Engineer: The binder covers a patch of strands and loops, beside a helical stretch, on serine acetyltransferase from Sphingomonas. It is a nanobody, and both chains are numbered sequentially.

Target sequence: MRSGIVIGAGARIGSNCTIYQQVTIGGARRGDYQASHYPCIGDDVVLYAGAKLIGDIRIGDRVDVGANAVVRSDIPDDSIAVGLPARAIHRTAVGRVRILAEAV

Starting binder: QVQLVESGGGLVQPGGSLRLSCAASGSTFGIADMGWYRQAPGEQRESVASMTRSGVAQYADSVKGRFTISRDNAKNTVALQMNSLKPEDTAVYYCHALSLVGSGARDYWGQGTQVTVSS

Folding the sequences together gives this model.
């Protein structure tokens, strides 16, 4: 059974990560692959089905990327990223409210 | 849609223990965080413990060392082992799940289970 996961050769992925089906982790630029930059993904990350992580972006530790989200900007530690284009929502300490300003 | 069902609450004496369980059903594929909140009469609902799908736990300072959260992703269950219970732990405890779908995040809540710590 093919899972549809595509990971560019330049991507770096930390430990204890889970990647669901149809996820793409790819470079920012078409053409010159020697100059291309790929996502750097931290530890304890979950990428839900259909998520797309594109370009020279850094995904922090303990980040969850929601199903079919498209991430083109950095996501700080301890966040969730959802939407098209994806926006980061911080996990509040001890979970009071998970609403964050867009410009994390 | 996600449904959450809690169990395990009750009356216990100070210093005692209880174990809460919660099972999720429905569209559980997108569940990220699961955890426990509590609400005492006249107070705001507060987070007690949470665990990410990857297994990273967080605890309220008031319960660290006494409560342990555990989670079984295959069964979509979360449990809270509560030891060394104090009268201050008396509250309705709610199971919580955070689901990541499409363009947003949704919170789901159980019906609550009463925990009473009293001599």
């Amino acid at each position: 059974m093919r899972s549809g996961i595509v990971i560019g050769a330049g991507a770096r992925i930390g430990s204890n990560c889970t990647i669901y089906q149809q996820v793409t982790i790819g470079g920012a630029r078409r053409g010159d692959y020697q100059a291309s930059h790929y996502p750097c993904i931290g530890d304890d990350v979950v990428l839900y089905a259909g998520a797309k992580l594109i370009g020279d972006i850094r995904i922090g530790d303990r980040v969850d990327v929601g199903a079919n989200a498209v991430v083109r900007s950095d996501i700080p530690d301890d966040s969730i990223a959802v939407g098209l284009p994806a926006r980061a929502i911080h996990r509040t300490a001890v979970g009071r409210v998970r609403i964050l300003a867009e410009a994390v | 849609q996600v449904q959450l069902v809690e169990s395990g609450g009750g009356l216990v004496q100070p210093g005692g223990s209880l174990r809460l369980s919660c099972a999720a059903s429905g569209s559980t594929f997108g569940i990220a965080d699961m955890g426990w909140y509590r609400q005492a009469p006249g107070e705001q609902r507060e987070s007690v413990a949470s665990m990410t799908r990857s297994g990273v736990a967080q605890y309220a300072d008031s319960v660290k060392g006494r409560f342990t959260i555990s989670r079984d992703n295959a069964k979509n269950t979360v449990a809270l082992q509560m030891n060394s219970l104090k009268p201050e732990d008396t509250a309705v405890y709610y199971c919580h799940a955070l689901s990541l779908v499409g363009s947003g995040a949704r919170d789901y809540w159980g019906q609550g289970t009463q925990v009473t710590v009293s001599s």

Analyst: Every structure and outcome here is a computed prediction, not a measurement.

Engineer: Take binder mutations A32S, T52I and R106Y. A32 rests against target Y48, T52 grazes target R91, and R106 has no lasting contact. Good or bad for predicted binding?

Analyst: Good, so this becomes the running best. S32 hydrogen-bonds to target D64, I52 lies against target R62 and R91, and Y106 stays free. Binder R53 moves its hydrogen bond from target Y48 to Y20. A hydroxyl suits a carboxylate, and isoleucine suits arginine's hydrocarbon stem, so either may help.

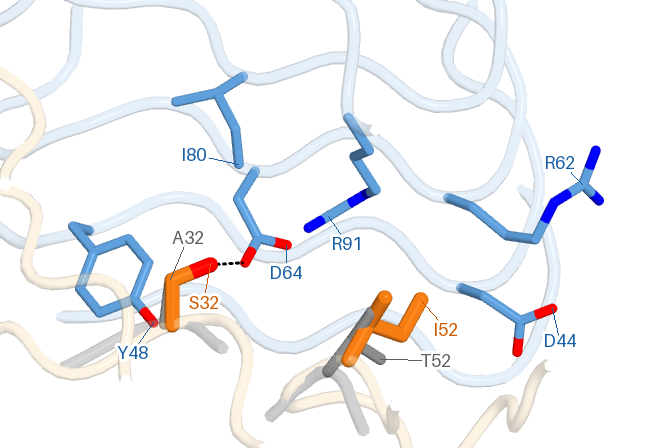
A32S and T52I near target R62, D64 and R91, with old side chains gray, new ones orange and target residues blue. Here and below, any dashes link polar atoms that lie close in one sampled model; the text counts only contacts that most of the models share.

Engineer: How are S32W, S54R and S103D predicted to compare? S32 bonds to target D64, S54 to N16 and D44, and S103 through its backbone to R87.

Analyst: Much weaker than the running best. No convincing pose emerges. Tryptophan and arginine may overfill spaces that fit serine.

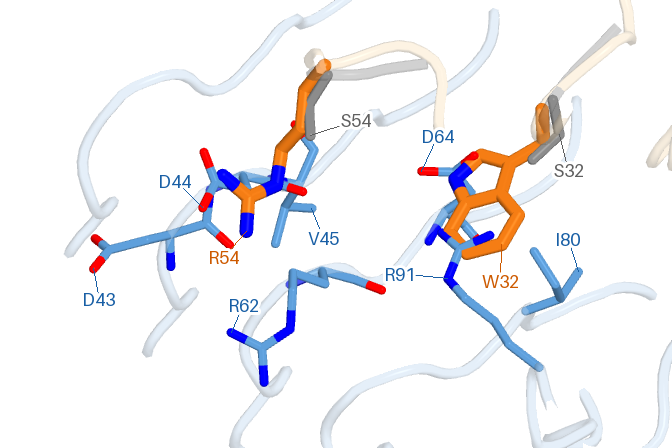
S54R and S32W laid onto the earlier pose, near target D44 and D64.

Engineer: Are L98A, L100Y and S103P a predicted improvement? Binder L98 touches target I80 and V94, binder L100 nestles among Y48, D64, G66, I80 and V82, and S103 bonds to R87.

Analyst: No, a large step backward. The binder shifts, A98 and P103 lose contact, and Y100 gives up target G66 and V82, though it gains a backbone bond to A67. The leucines probably fit this largely nonpolar patch better.

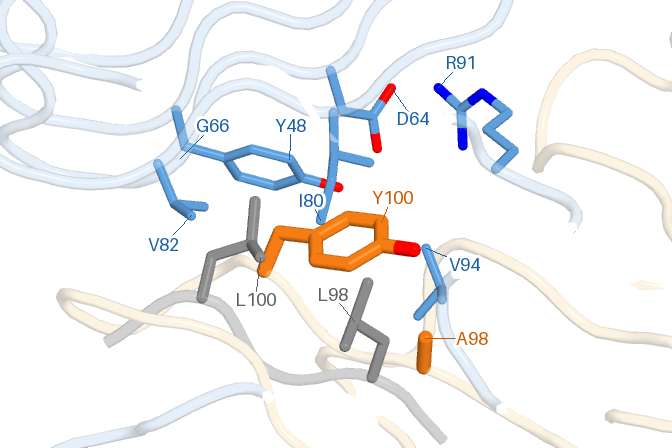
L100Y and L98A near target Y48, I80, V82 and V94.

Engineer: Do D33Y, S54D and L100F make a stronger predicted binder? D33 salt-bridges target R91, near D64, S54 bonds to N16 and D44, and binder L100 sits between Y48 and V82.

Analyst: No, a far weaker one. Its placement is uncertain. Losing the salt bridge, putting an acid beside target D44 and crowding the leucine's site are all plausible costs.

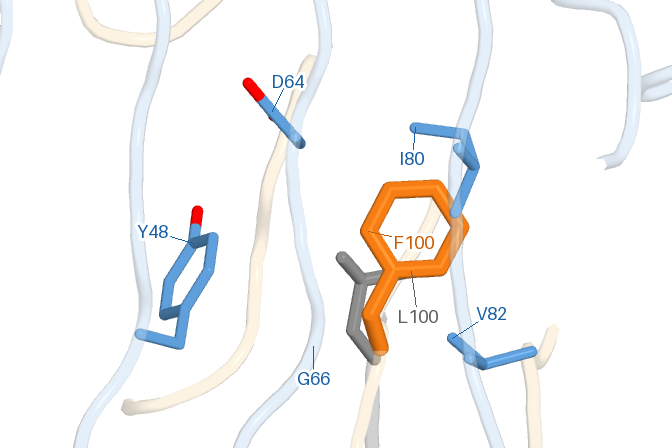
L100F laid onto the earlier pose, near target Y48, I80 and V82.

Engineer: Should I31F with L100G count as a predicted gain? I31's backbone bonds to target Y48, which binder L100 also touches.

Analyst: No, a heavy loss. No reliable pose forms. Glycine would leave the leucine's hydrophobic site empty, though F31 may share the blame.

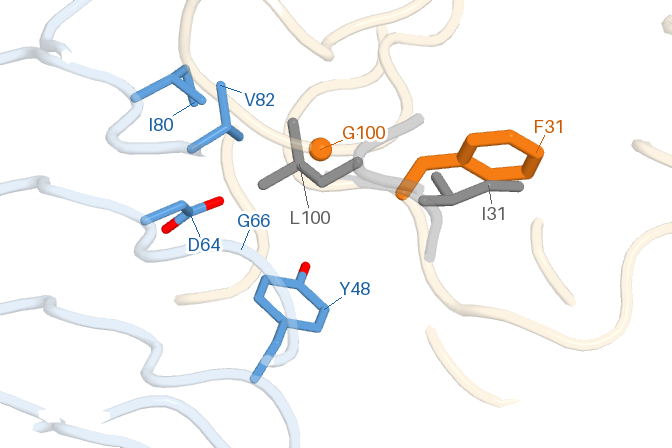
L100G and I31F laid onto the earlier pose, near target Y48, I80 and V82.

Engineer: Would S54H with L98F be predicted weaker or stronger? S54 bonds to target N16 and D44, and L98 touches I80 and V94.

Analyst: Much weaker, most likely. H54 bonds to target N16 and T18, but F98 keeps only I80, binder R53 loses Y20, and binder L100 loses V82. The rings may disturb their neighbours' fit.

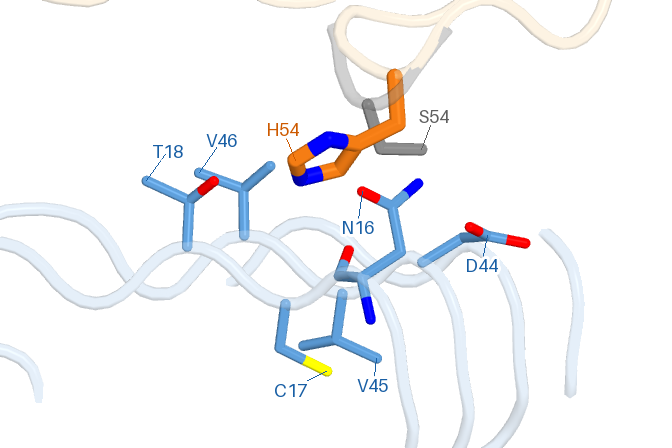
S54H near target N16, T18 and D44.

Engineer: Good or bad in the predictions: I31F, D33S and G102A? I31 bonds to target Y48, D33 pairs with R91, and G102 brushes A67.

Analyst: Very bad. A102 still brushes target A67, but F31 and S33 lose contact, the binder moves, and S54's bonds break. The lost CDR1 contacts may have held it in register.

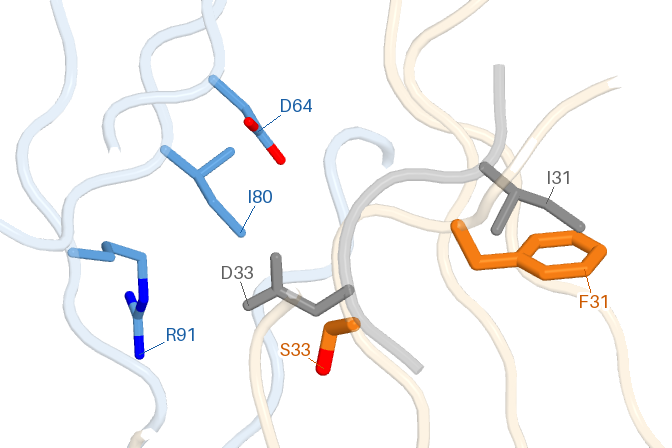
D33S and I31F near target D64, I80 and R91.

Engineer: How are F29D and S54T expected to compare? F29 skims target Y48, and S54 bonds to N16 and D44.

Analyst: About level with the running best, which stays. D29 still skims target Y48. T54 keeps the N16 bond and lies against D44 without bonding to it. Position 29 seems peripheral, and threonine is probably small enough for 54.

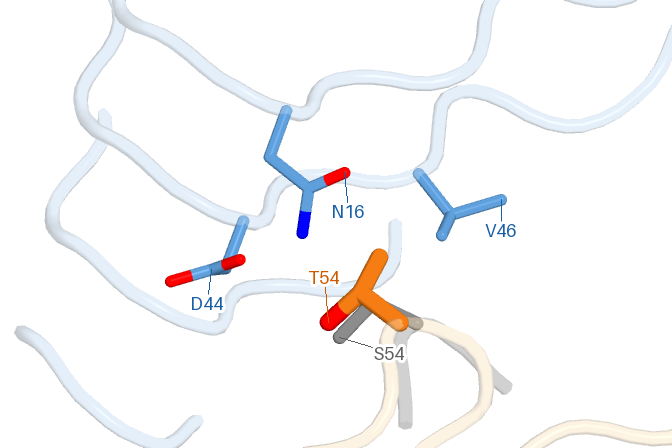
S54T near target N16, D44 and V46.

Engineer: Do S32Y, V56R and G104I improve the prediction? S32 bonds to target D64, V56 touches D44 and R62, and G104 grazes V82 and R87.

Analyst: No, they set it far back. The binder finds no settled position. Tyrosine may be too large at 32, and R56 could repel target R62.

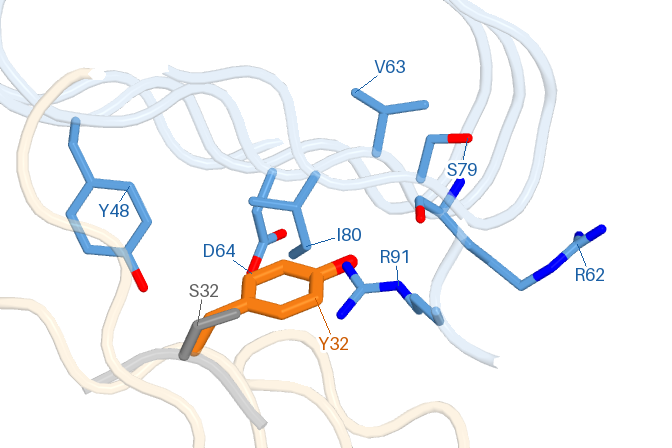
S32Y laid onto the earlier pose, near target Y48, D64 and R91.

Engineer: Is the V56T and S103Y mutant predicted to be stronger? V56 touches target D44 and R62, and S103's backbone bonds to R87.

Analyst: Yes, and it becomes the running best. Y103 lies against target N68 and L84, T56 keeps R62, and binder L100 adds a backbone bond to A67. The ring plausibly covers surface that serine cannot reach, though T56 may contribute.

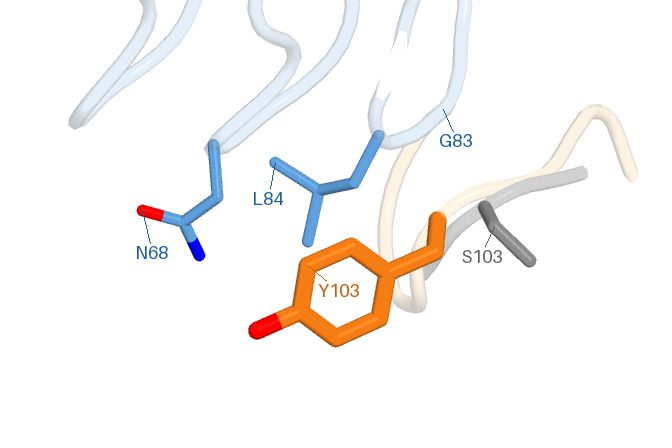
S103Y near target N68, G83 and L84.

Engineer: Are I31F and S32A a predicted gain? I31 bonds to target Y48, and S32 to D64.

Analyst: No, a large loss. Both bonds go, the binder shifts, and its L100 leaves target V82. Alanine lacks the hydroxyl that D64 accepts, but I31F appears only in poor mutants, so it is suspect too.

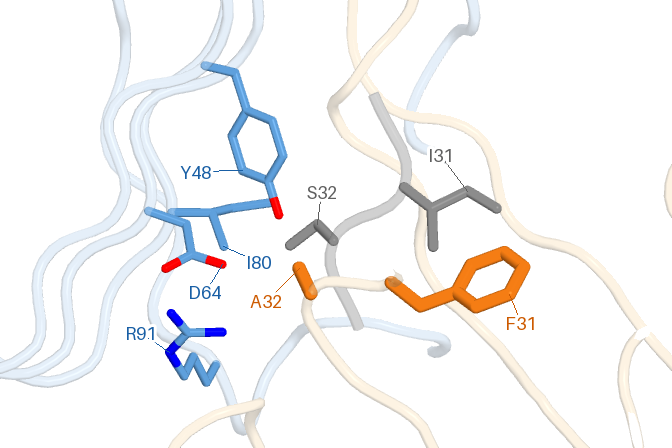
S32A and I31F near target Y48 and D64.

Engineer: Weaker or stronger in prediction with R53L, V101I and G104I? R53 bonds to target Y20 and lies on V46 and Y48. V101 brushes A67, and G104 brushes V82 and E102.

Analyst: Weaker, most likely. L53 keeps only target V46, while both isoleucines stay marginal. Leucine lacks arginine's reach and hydrogen-bonding tip, which may explain the loss.

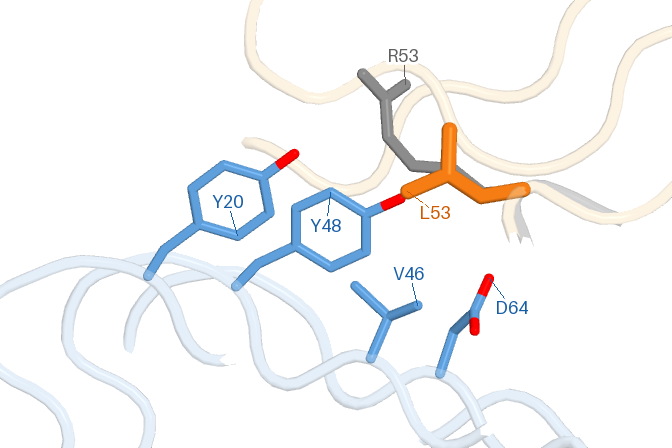
R53L near target Y20, V46 and Y48.

Engineer: Good or bad for modelled binding: T56S and A105N? T56 touches target R62, and A105 shares a backbone bond with E102.

Analyst: Bad. S56 hardly reaches target R62, and N105 loses the E102 bond. Binder G104 gains a bond to target A101, but Y103 leaves N68 and L84. CDR3 apparently settles into a poorer arrangement.

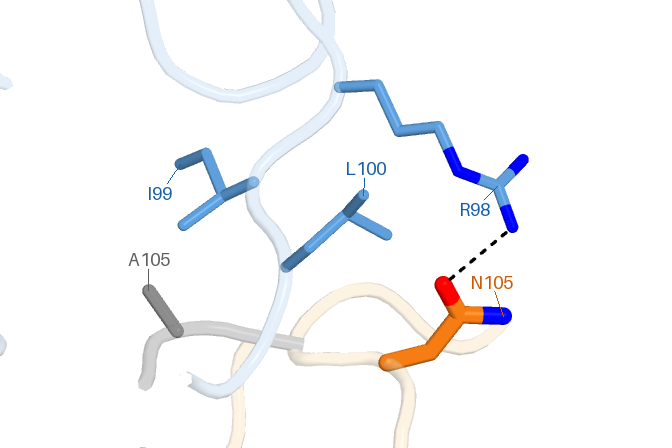
A105N near target R98, I99 and L100, with the old binder laid onto the new pose.

Engineer: How are A105G and D107E predicted to compare? A105 bonds to target E102, and D107 grazes the target's V97, L100 and A101.

Analyst: Much weaker than the running best. G105 loses contact, E107 only skims target A101, and the binder shifts, breaking the bonds from I31 and S32. Glycine's flexibility may loosen CDR3.

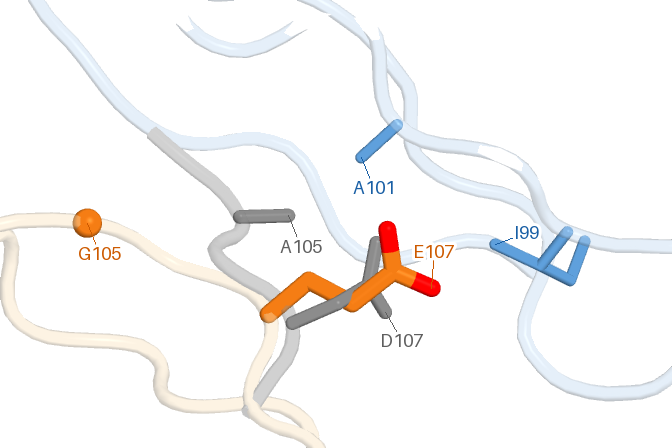
D107E and A105G near target I99 and A101, with the old binder laid onto the new pose.

Engineer: Are D33N, I52A and V101L a predicted improvement? D33 pairs with target R91, I52 touches R62 and R91, and V101 brushes A67.

Analyst: No, a major setback. No trustworthy pose appears. Removing both the charge and the packing beside target R91 is a likely cause.

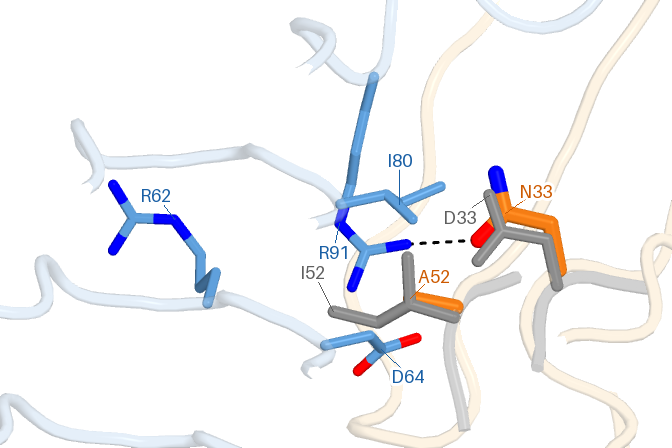
D33N and I52A near target R62, D64 and R91.

Engineer: Do F29P, G104P and D107Y give a stronger predicted binder? All three old residues make only glancing contacts: F29 with target Y48, G104 with V82 and E102, and D107 around A101.

Analyst: No, a far weaker one. Y107 gains packing on target V94 and E102, plus backbone bonds, but the binder moves. Its L100 loses target V82, and Y103 loses N68 and L84. The prolines may distort their loops.

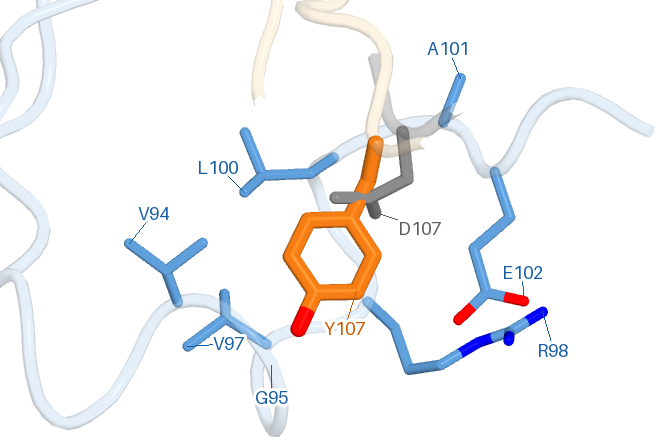
D107Y near target V94, A101 and E102.

Engineer: Which design is best overall?

Analyst: The one carrying A32S, T52I, V56T, S103Y and R106Y. It is predicted to bind far better than the start, with moderate confidence in its interface.

Final binder: QVQLVESGGGLVQPGGSLRLSCAASGSTFGISDMGWYRQAPGEQRESVASMIRSGTAQYADSVKGRFTISRDNAKNTVALQMNSLKPEDTAVYYCHALSLVGYGAYDYWGQGTQVTVSS

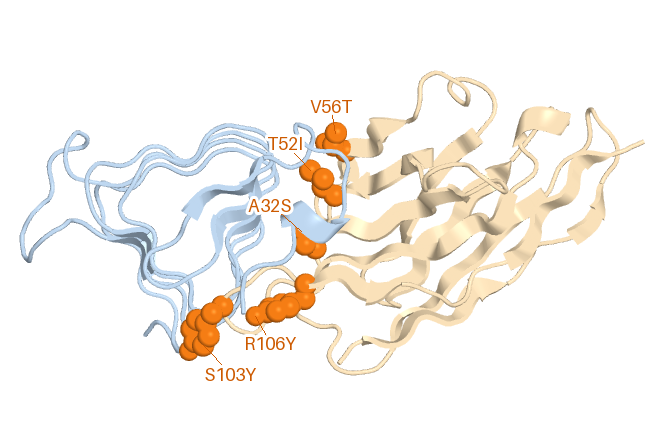
The final complex, with the target pale blue, the binder pale orange and side chains that differ from the start as orange spheres.

Engineer: What does this target want from a binder?

Analyst: The predictions favor binder leucines at 98 and 100 over the nonpolar patch around target I80, and tyrosine at 103 against target N68 and L84. They favor serine at 32 for target D64, aspartate at 33 and isoleucine at 52 for target R91, and arginine at 53 for target Y20. Binder 54 suits a small hydroxyl residue and 56 a branched one, while I31 and A105 supply backbone bonds worth keeping.

They disfavor bulk at binder 32 and 54, rings at 31, 98 and 100, losing the charge at 33, and new CDR3 contacts that displace established ones. The mutations all come in groups, so each single preference remains an inference.